The target is a plasmid mobilization protein from an unclassified Dyadobacter, possibly a single domain of it.

Target sequence: MANINIRVSDETKALIHSNAKAAGLTATSWIELKCAGEPPKRKAPTKERATLIQALSNLGHIRRLLEAQPEDTSAAQAQITFIANKIHDEFDYDS

Starting binder sequence: SEERAERIRARAERLNEVLAAGGGGPEGARAFLQEMIAILEELLEIVTDPIVRAEIENTLWQAQQNLELVEEEIAEEEAANQ

Modelled complex:
């Protein structure tokens, strides 16, 4: 058996307590059940996230420039949109 | 064209496979940067306006620099796991 010593806000403590009570569990058992049944989302490292957010901005700028050009870049624009959506999906879980 | 559409679909499938394996880490960042670079290089074959080309080249250079950093991180992680 191991101990974890953490500090949480009063609001978080109250939520843990009320959720455990509603489930008929101790706070410890409720936390253990949540961890076993709902693994945490993987956090992106801060450096990679910042790099990819900058990449999103750069791709958006490029896409807007392409919209004004006479050449047919529609396939490339579709790929830019796909990549931007995938970056958003993979890195927008910390907010 | 159909040929270009097929390349886009194949790239999307590879990106989805890499992201399923660990998209939030440096391997996922590498995959995104590699796809950006491929698109930017393809655009330089199409776009003729020198101002727009300069913007694409600058973005390409930045993506290449970031890819180098991400590949270094991956190599360091692999060495640490030996």
């Amino acid at each position: 058996m191991a101990n974890i010593n953490i500090r949480v806000s009063d609001e978080t403590k109250a939520l843990i307590h009320s959720n455990a009570k509603a489930a008929g569990l101790t706070a410890t058992s409720w936390i253990e059940l949540k961890c076993a049944g709902e693994p945490p989302k993987r956090k992106a490292p801060t450096k990679e996230r910042a790099t990819l957010i900058q990449a999103l901005s750069n791709l958006g700028h490029i896409r807007r420039l392409l919209e004004a050009q006479p050449e047919d870049t529609s396939a490339a624009q579709a790929q830019i949109t796909f990549i931007a959506n995938k970056i958003h999906d993979e890195f927008d879980y910390d907010s | 064209s159909e040929e270009r559409a097929e390349r886009i679909r194949a790239r999307a499938e590879r990106l989805n496979e890499v992201l399923a394996a660990g998209g939030g880490g440096p391997e996922g960042a590498r995959a995104f940067l590699q796809e950006m670079i491929a698109i930017l290089e393809e655009l330089l074959e199409i776009v003729t306006d020198p101002i727009v080309r300069a913007e694409i080249e600058n973005t390409l250079w930045q993506a290449q620099q970031n890819l180098e950093l991400v590949e270094e991180e991956i190599a360091e992680e692999e060495a640490a796991n030996q």

All structures and binding outcomes here are computed predictions, not measurements.

## Trial 1: E35S and D49H

The binder's Glu35, in helix 2, grazes target Gln79 and Ile83, while its loop residue Asp49 brushes target Gln69. What do E35S and D49H together do to binding?

Predicted binding becomes much weaker, with no reliable pose. Such light contacts do not explain the loss, and neither substitution can be blamed alone. The starting sequence remains the working design.

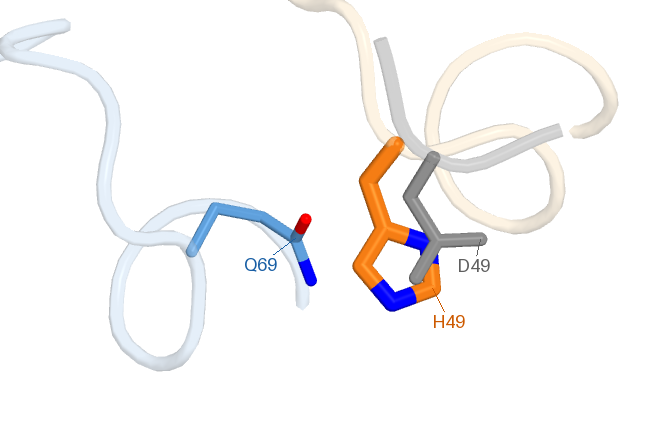
D49H near target Gln69, overlaid on the earlier pose, with the old side chain gray, the new one orange and target residues blue. The close-ups each come from a single predicted structure, whose polar contacts are dashed; some don't hold up in repeat predictions, and the text doesn't count them.

## Trial 2: R11M

Arg11, in the binder's first helix, only just reaches target Gln79. Does the binder bind better with R11M?

No, it is predicted to bind far worse, and R11M is dropped. The variant cannot be placed with confidence. Arginine's charge may matter in a way its faint contact does not reveal.

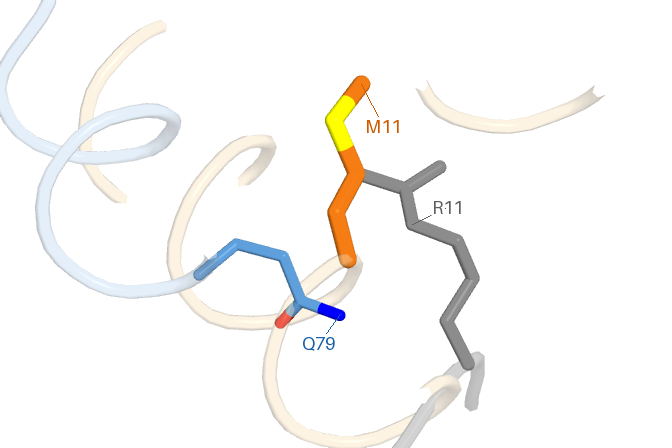
R11M near target Gln79, overlaid on the earlier pose.

## Trial 3: N16Q

Binder Asn16, also in helix 1, hydrogen-bonds to target Lys86. Is binding tighter, looser or the same with N16Q?

About the same, by prediction, so Asn16 stays. The longer glutamine gives up the hydrogen bond and skims target Phe82, while binder Leu15 stops packing against that ring. The bond appears dispensable.

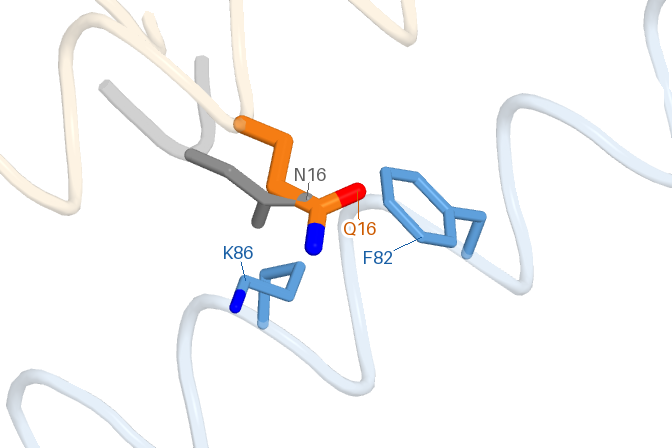
N16Q with target Phe82 and Lys86.

## Trial 4: D49K and E73M

Binder Asp49 brushes target Gln69, and binder Glu73, in helix 3, lies near the like-charged target Glu48. Would you expect D49K with E73M to destabilise the complex?

Yes, the modelled complex is greatly destabilised, and both are discarded. Lys49 grazes target Gln69 and Glu71, Met73 rests against target Lys47 and Glu48, and binder Val52 loses target Leu65. Any relief of charge repulsion seems outweighed. Both pairs replacing Asp49 fare badly, which casts suspicion on that change without isolating it.

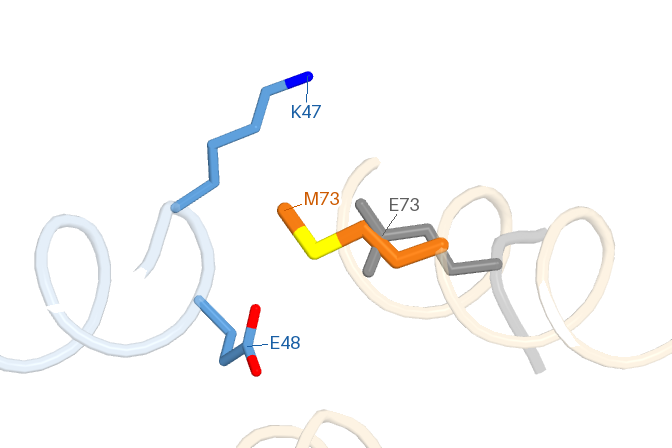
E73M with target Lys47 and Glu48.

## Trial 5: A29L and V47A

Binder Ala29, in helix 2, sits against target Glu48 and Leu52. The binder's loop residue Val47 lightly touches target Leu66, Glu71 and Thr73. How do A29L and V47A affect binding?

Computed binding weakens sharply, so the working design stands. No dependable pose emerges. Leucine may crowd a spot sized for alanine, although trimming Val47 could also be responsible.

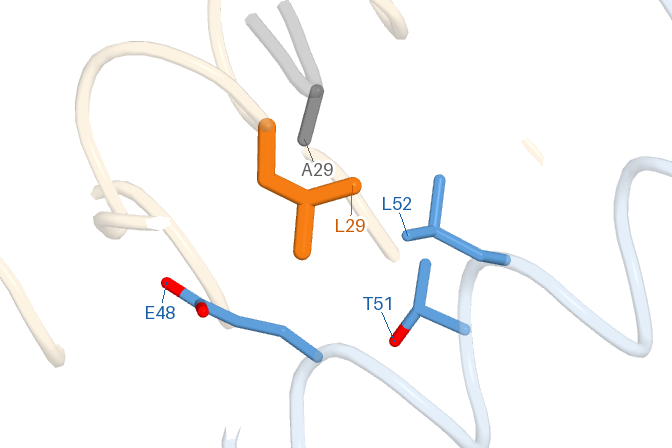
A29L with target Glu48, Thr51 and Leu52.

## Trial 6: L43Q and I46V

Toward the end of binder helix 2, Leu43 nestles against target Leu66, Thr73 and Ala76, and Ile46 meets target Glu71. Do L43Q and I46V improve binding?

No, predicted binding is about the same, and neither is kept. Gln43 retains Leu66 and Ala76, and Val46 retains Glu71. Binder Val47 gains target Gln69, while binder Ile39 loses target Ile83. This end of the helix seems to accept a polar side chain of roughly leucine's size.

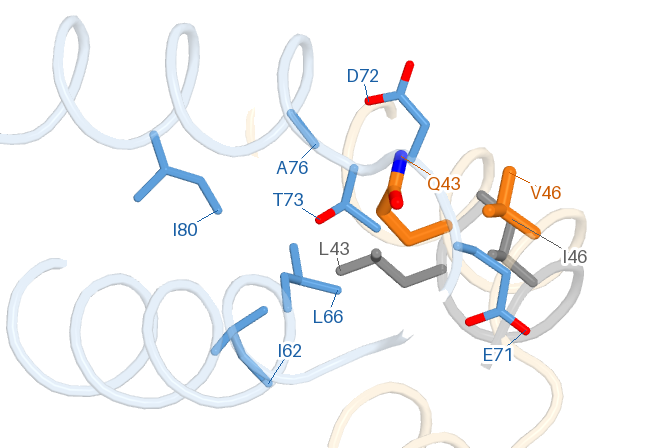
L43Q and I46V with target residues including Leu66, Glu71, Thr73 and Ala76.

## Trial 7: E55S and E73D

In binder helix 3, Glu55 lies against target Leu65 and Glu73 is near target Glu48. Do E55S and E73D tighten binding, loosen it or leave it alone?

They leave predicted binding about the same and are not retained. Ser55 only grazes target His61, Ile62 and Leu65. Asp73 forms a salt bridge with target Lys47 but remains near Glu48. The new bridge may offset the lost packing, or both may matter little.

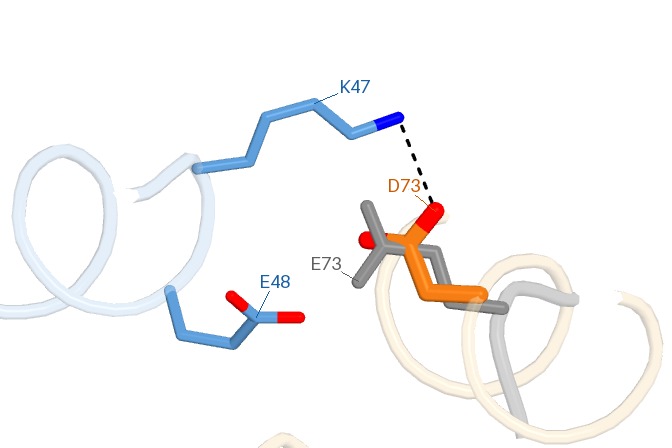
E73D with target Lys47 and Glu48, the old binder overlaid on the new pose.

## Trial 8: P26R and L43W

At opposite ends of binder helix 2, Pro26 contacts target Glu48 and Leu43 contacts target Leu66, Thr73 and Ala76. Should P26R with L43W destabilise the complex?

Yes, severely in the prediction, and the pair is rejected. No convincing pose is found. Tryptophan may be too bulky where leucine and glutamine fit, but losing a proline well suited to starting a helix could also hurt.

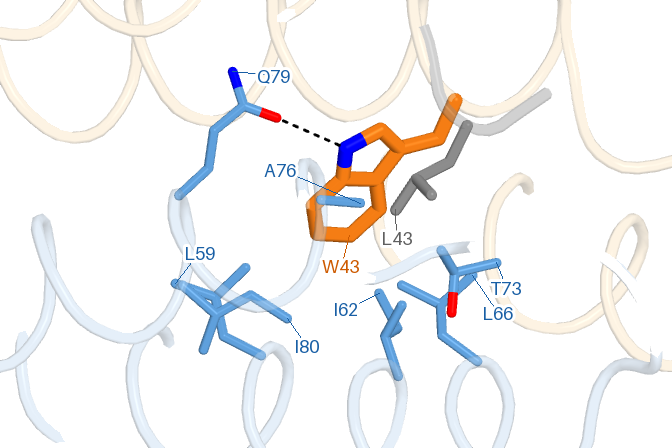
L43W with target residues including Leu66, Thr73 and Ala76.

## Trial 9: R4K

Arg4, early in binder helix 1, makes glancing contact with target Ala75. What consequence does R4K have for binding?

Essentially none is predicted, so Arg4 remains. Lysine makes no lasting target contact, and binder Ile39 slips off target Ile80. Exchanging positive residues at this fringe probably changes little.

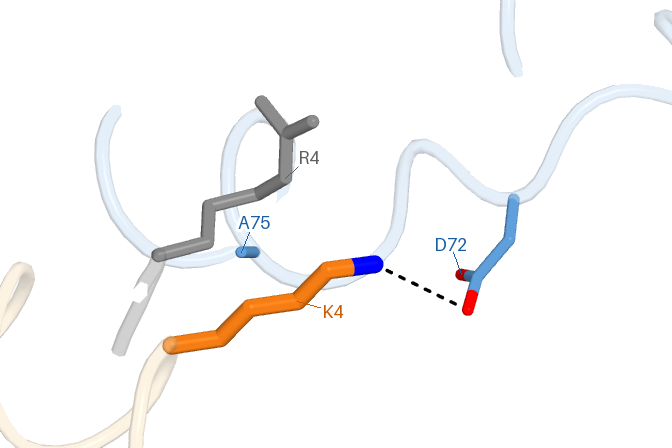
R4K with target Asp72 and Ala75.

## Trial 10: L19A

Binder Leu19, in helix 1, leans on target Lys86 and Glu90. Does the binder do better with L19A?

No, modelled binding is about the same, and the substitution is set aside. Alanine hardly reaches either residue, while binder Leu15 gains target Ile83. Leucine's packing against these flexible, charged side chains seems to be worth little.

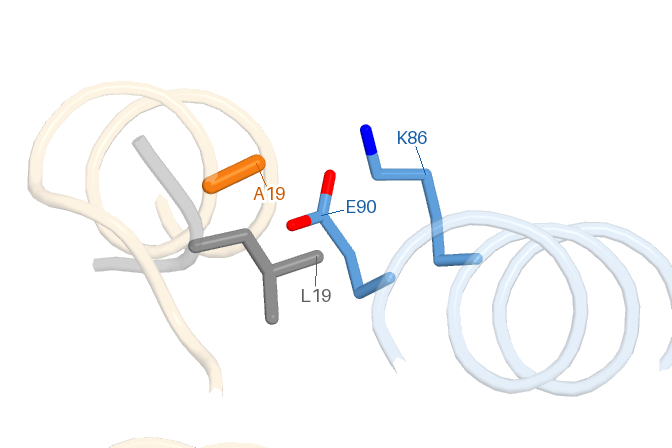
L19A with target Lys86 and Glu90, the old binder overlaid on the new pose.

## Trial 11: L19H

The working design still has Leu19 against target Lys86 and Glu90. What is the verdict on L19H: tighter, looser or the same?

The prediction is about the same, so leucine stays. Histidine keeps both contacts and adds a hydrogen bond to Glu90. That bond may merely replace bonds to water, which would fit this position's apparent indifference to side chain.

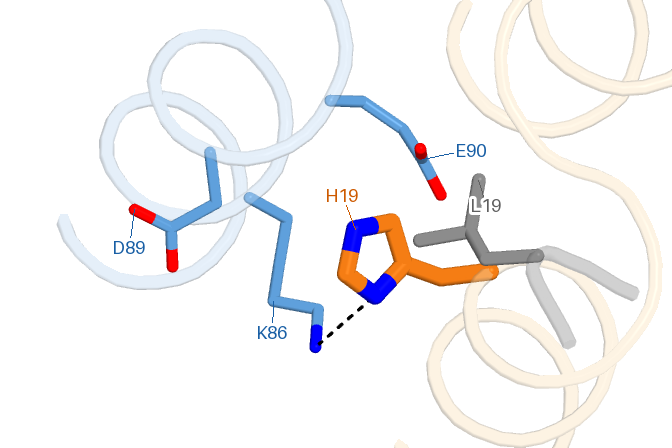
L19H with target Lys86, Asp89 and Glu90.

## Trial 12: A29Y and M36R

In binder helix 2, Ala29 touches target Glu48 and Leu52, and Met36 lies against target Ala55 and Leu59. Would A29Y with M36R destabilise the complex?

Yes, a large loss of stability is predicted, and both are dropped. The variant has no trustworthy pose. Tyrosine may overfill the space, and arginine would bring charge into a hydrophobic patch. Either could suffice.

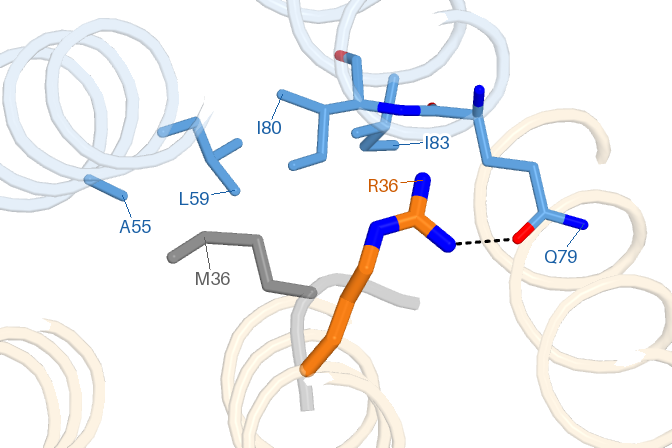
M36R with target Ala55, Leu59, Gln79, Ile80 and Ile83.

## Trial 13: I39V

Ile39, midway along binder helix 2, presses against target Gln79, Ile80 and Ile83. What does I39V do to binding?

Predicted binding becomes stronger, and I39V enters the working design. Valine contacts target Ala76 and Gln79. Binder Asn16 now packs against target Phe82, and binder Phe32 against target Glu90. Removing a methyl group may let the helix settle more comfortably.

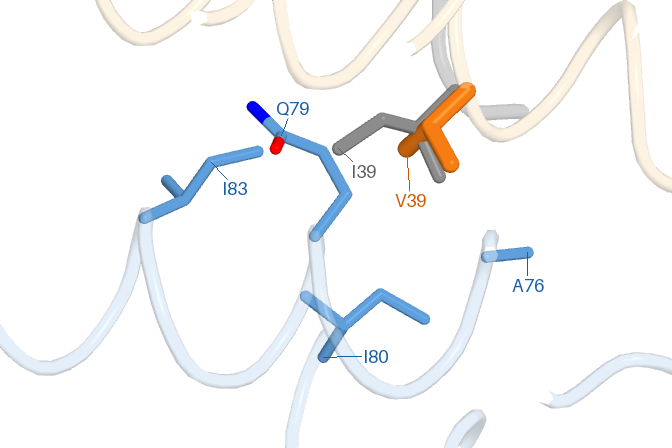
I39V with target Ala76, Gln79, Ile80 and Ile83.

## Trial 14: N16Q and F32L

Binder Asn16 now rests on target Phe82, while binder Phe32, in helix 2, contacts target Leu52, Lys86, Ile87 and Glu90. Is binding better with N16Q and F32L?

Yes, it is predicted to be better, and both join Val39 in the working design. Gln16 only skims Phe82, while Leu32 sits among target Leu52, Ile87 and Phe91. Binder Ala29 also gains Phe91, although binder Leu33 and Val52 lose target Thr51 and Leu65, respectively. N16Q alone was neutral on the earlier background, so F32L is the likelier cause, perhaps because leucine fits this hydrophobic pocket better than a rigid ring.

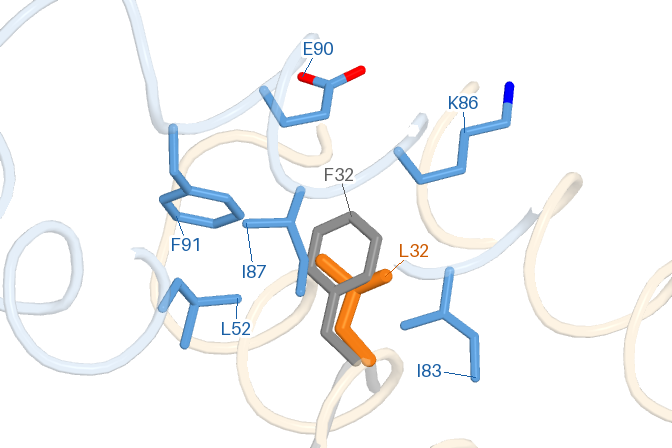
F32L with target residues including Leu52, Ile87 and Phe91.

## Trial 15: M36I and V39L

Binder Met36 contacts target Ala55 and Leu59, and in the current model binder Val39 contacts target Ala76, Gln79 and Ile80. Do M36I and V39L make binding tighter, looser or no different?

Looser, in the prediction, so neither is adopted. Leu39 keeps valine's partners, while Ile36 holds Leu59 and trades Ala55 for target Ile83. Binder Val52 regains target Leu65, but binder Ala29 loses target Leu52, and binder Glu35 loses its packing and hydrogen bond with target Gln79. Extra bulk at 39 or branching at 36 may unseat the helix.

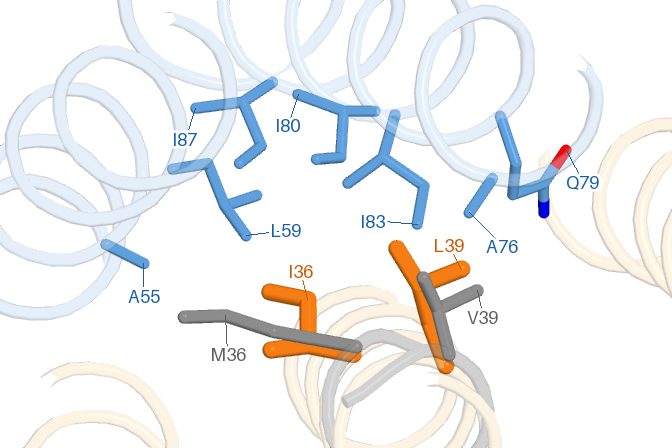
V39L and M36I with target residues including Ala55, Leu59, Gln79 and Ile83.

## Trial 16: G24W

Gly24, in the loop before binder helix 2, faintly contacts target Thr46, Glu90 and Phe91. Would you expect G24W to destabilise the complex?

Yes, the computed complex is less stable, and glycine stays. Tryptophan spreads across target Leu52, Lys86, Glu90 and Phe91. Binder Leu32 gains target Ile83, but both it and binder Ala29 lose Phe91, and the hydrogen bond from binder Glu35 to target Gln79 disappears. The ring seems to displace useful packing, and the loop may also need glycine's flexibility.

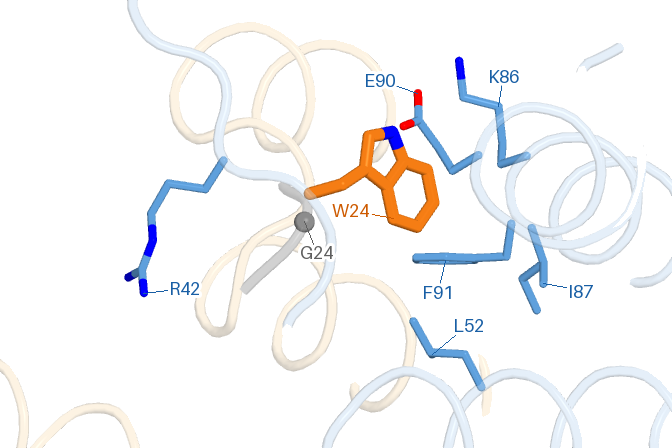
G24W with target residues including Leu52, Lys86, Glu90 and Phe91.

## Trial 17: L32A

Binder Leu32 occupies the pocket formed by target Leu52, Ile87 and Phe91. How does L32A change binding?

Binding is predicted to weaken, so Leu32 is retained. Alanine reaches only Ile87, and binder Ala29 loses Phe91. Binder Gln16 and Leu33 gain target Phe82 and Thr51, respectively, apparently without compensating. The pocket seems underfilled by alanine, whereas phenylalanine may be slightly too large.

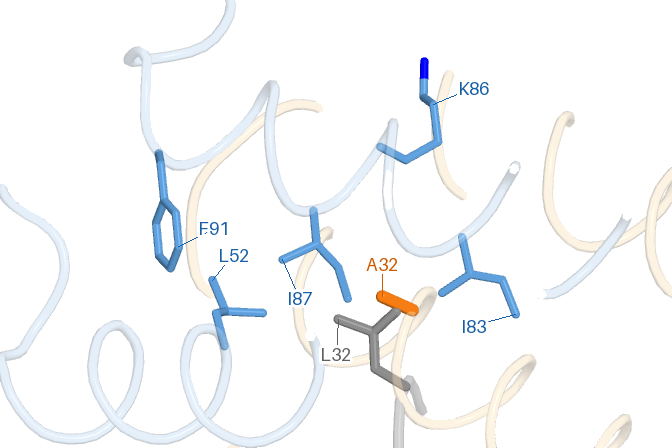
L32A with target residues including Leu52, Ile87 and Phe91.

## Trial 18: A12F

Ala12, in binder helix 1, lies against target Phe82. Does the binder bind better with A12F?

No, it is modelled to bind worse, and Ala12 stays. Phenylalanine still contacts Phe82 and binder Leu33 gains target Thr51, but binder Ala29 loses target Phe91 and binder Glu35 stops packing against target Gln79. The ring may wedge the partners apart enough to disturb helix 2.

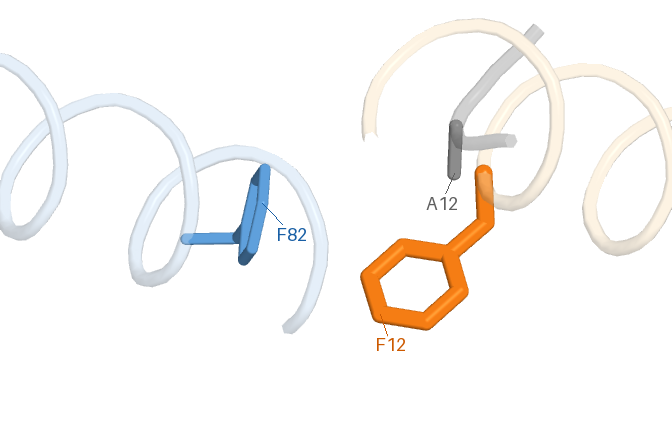
A12F with target Phe82, the old binder overlaid on the new pose.

## What the predictions favor

The best design carries N16Q, F32L and I39V. It is predicted to bind far better than the start, with a confidently modelled interface.

Final binder sequence: SEERAERIRARAERLQEVLAAGGGGPEGARALLQEMIAVLEELLEIVTDPIVRAEIENTLWQAQQNLELVEEEIAEEEAANQ

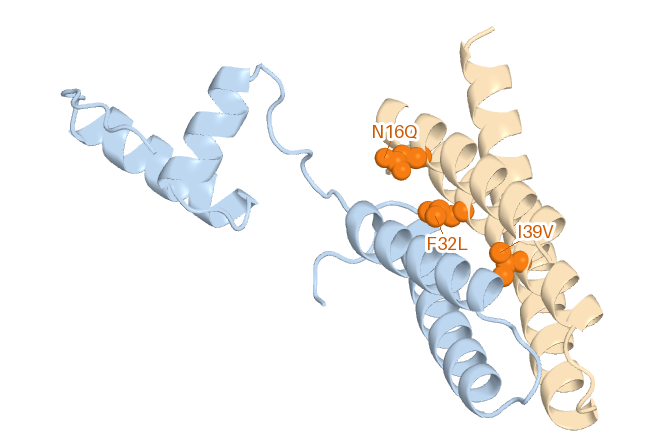
The final complex, with the target pale blue, the binder pale orange and side chains that differ from the start as orange spheres.

Binder helix 2 appears to carry the interface, and the predictions favor modestly sized hydrophobic side chains along it. They prefer leucine at 32, against target Leu52, Ile87 and Phe91, and valine at 39, against target Ala76, Gln79 and Ile80. Binder Ala29, Met36 and Leu43 complete this stripe, though they are only ever changed in pairs. Around it, the model retains hydrogen bonds from binder Glu35, Thr48 and Gln62 to target Gln79, Glu71 and Asn58, respectively.

In helix 1, the predictions favor a small residue at 12, facing target Phe82, and arginine over methionine at 11. Binder positions 4, 16 and 19 tolerate the substitutions tried, and an added polar contact at the rim brings no clear predicted gain.

The predictions argue against large rings at binder positions 12 and 24 and against shrinking 32 to alanine. Less certainly, they warn against bulk at 29 or 43, charge at 36 and replacing Asp49. This target appears to reward a close fit more than added bulk.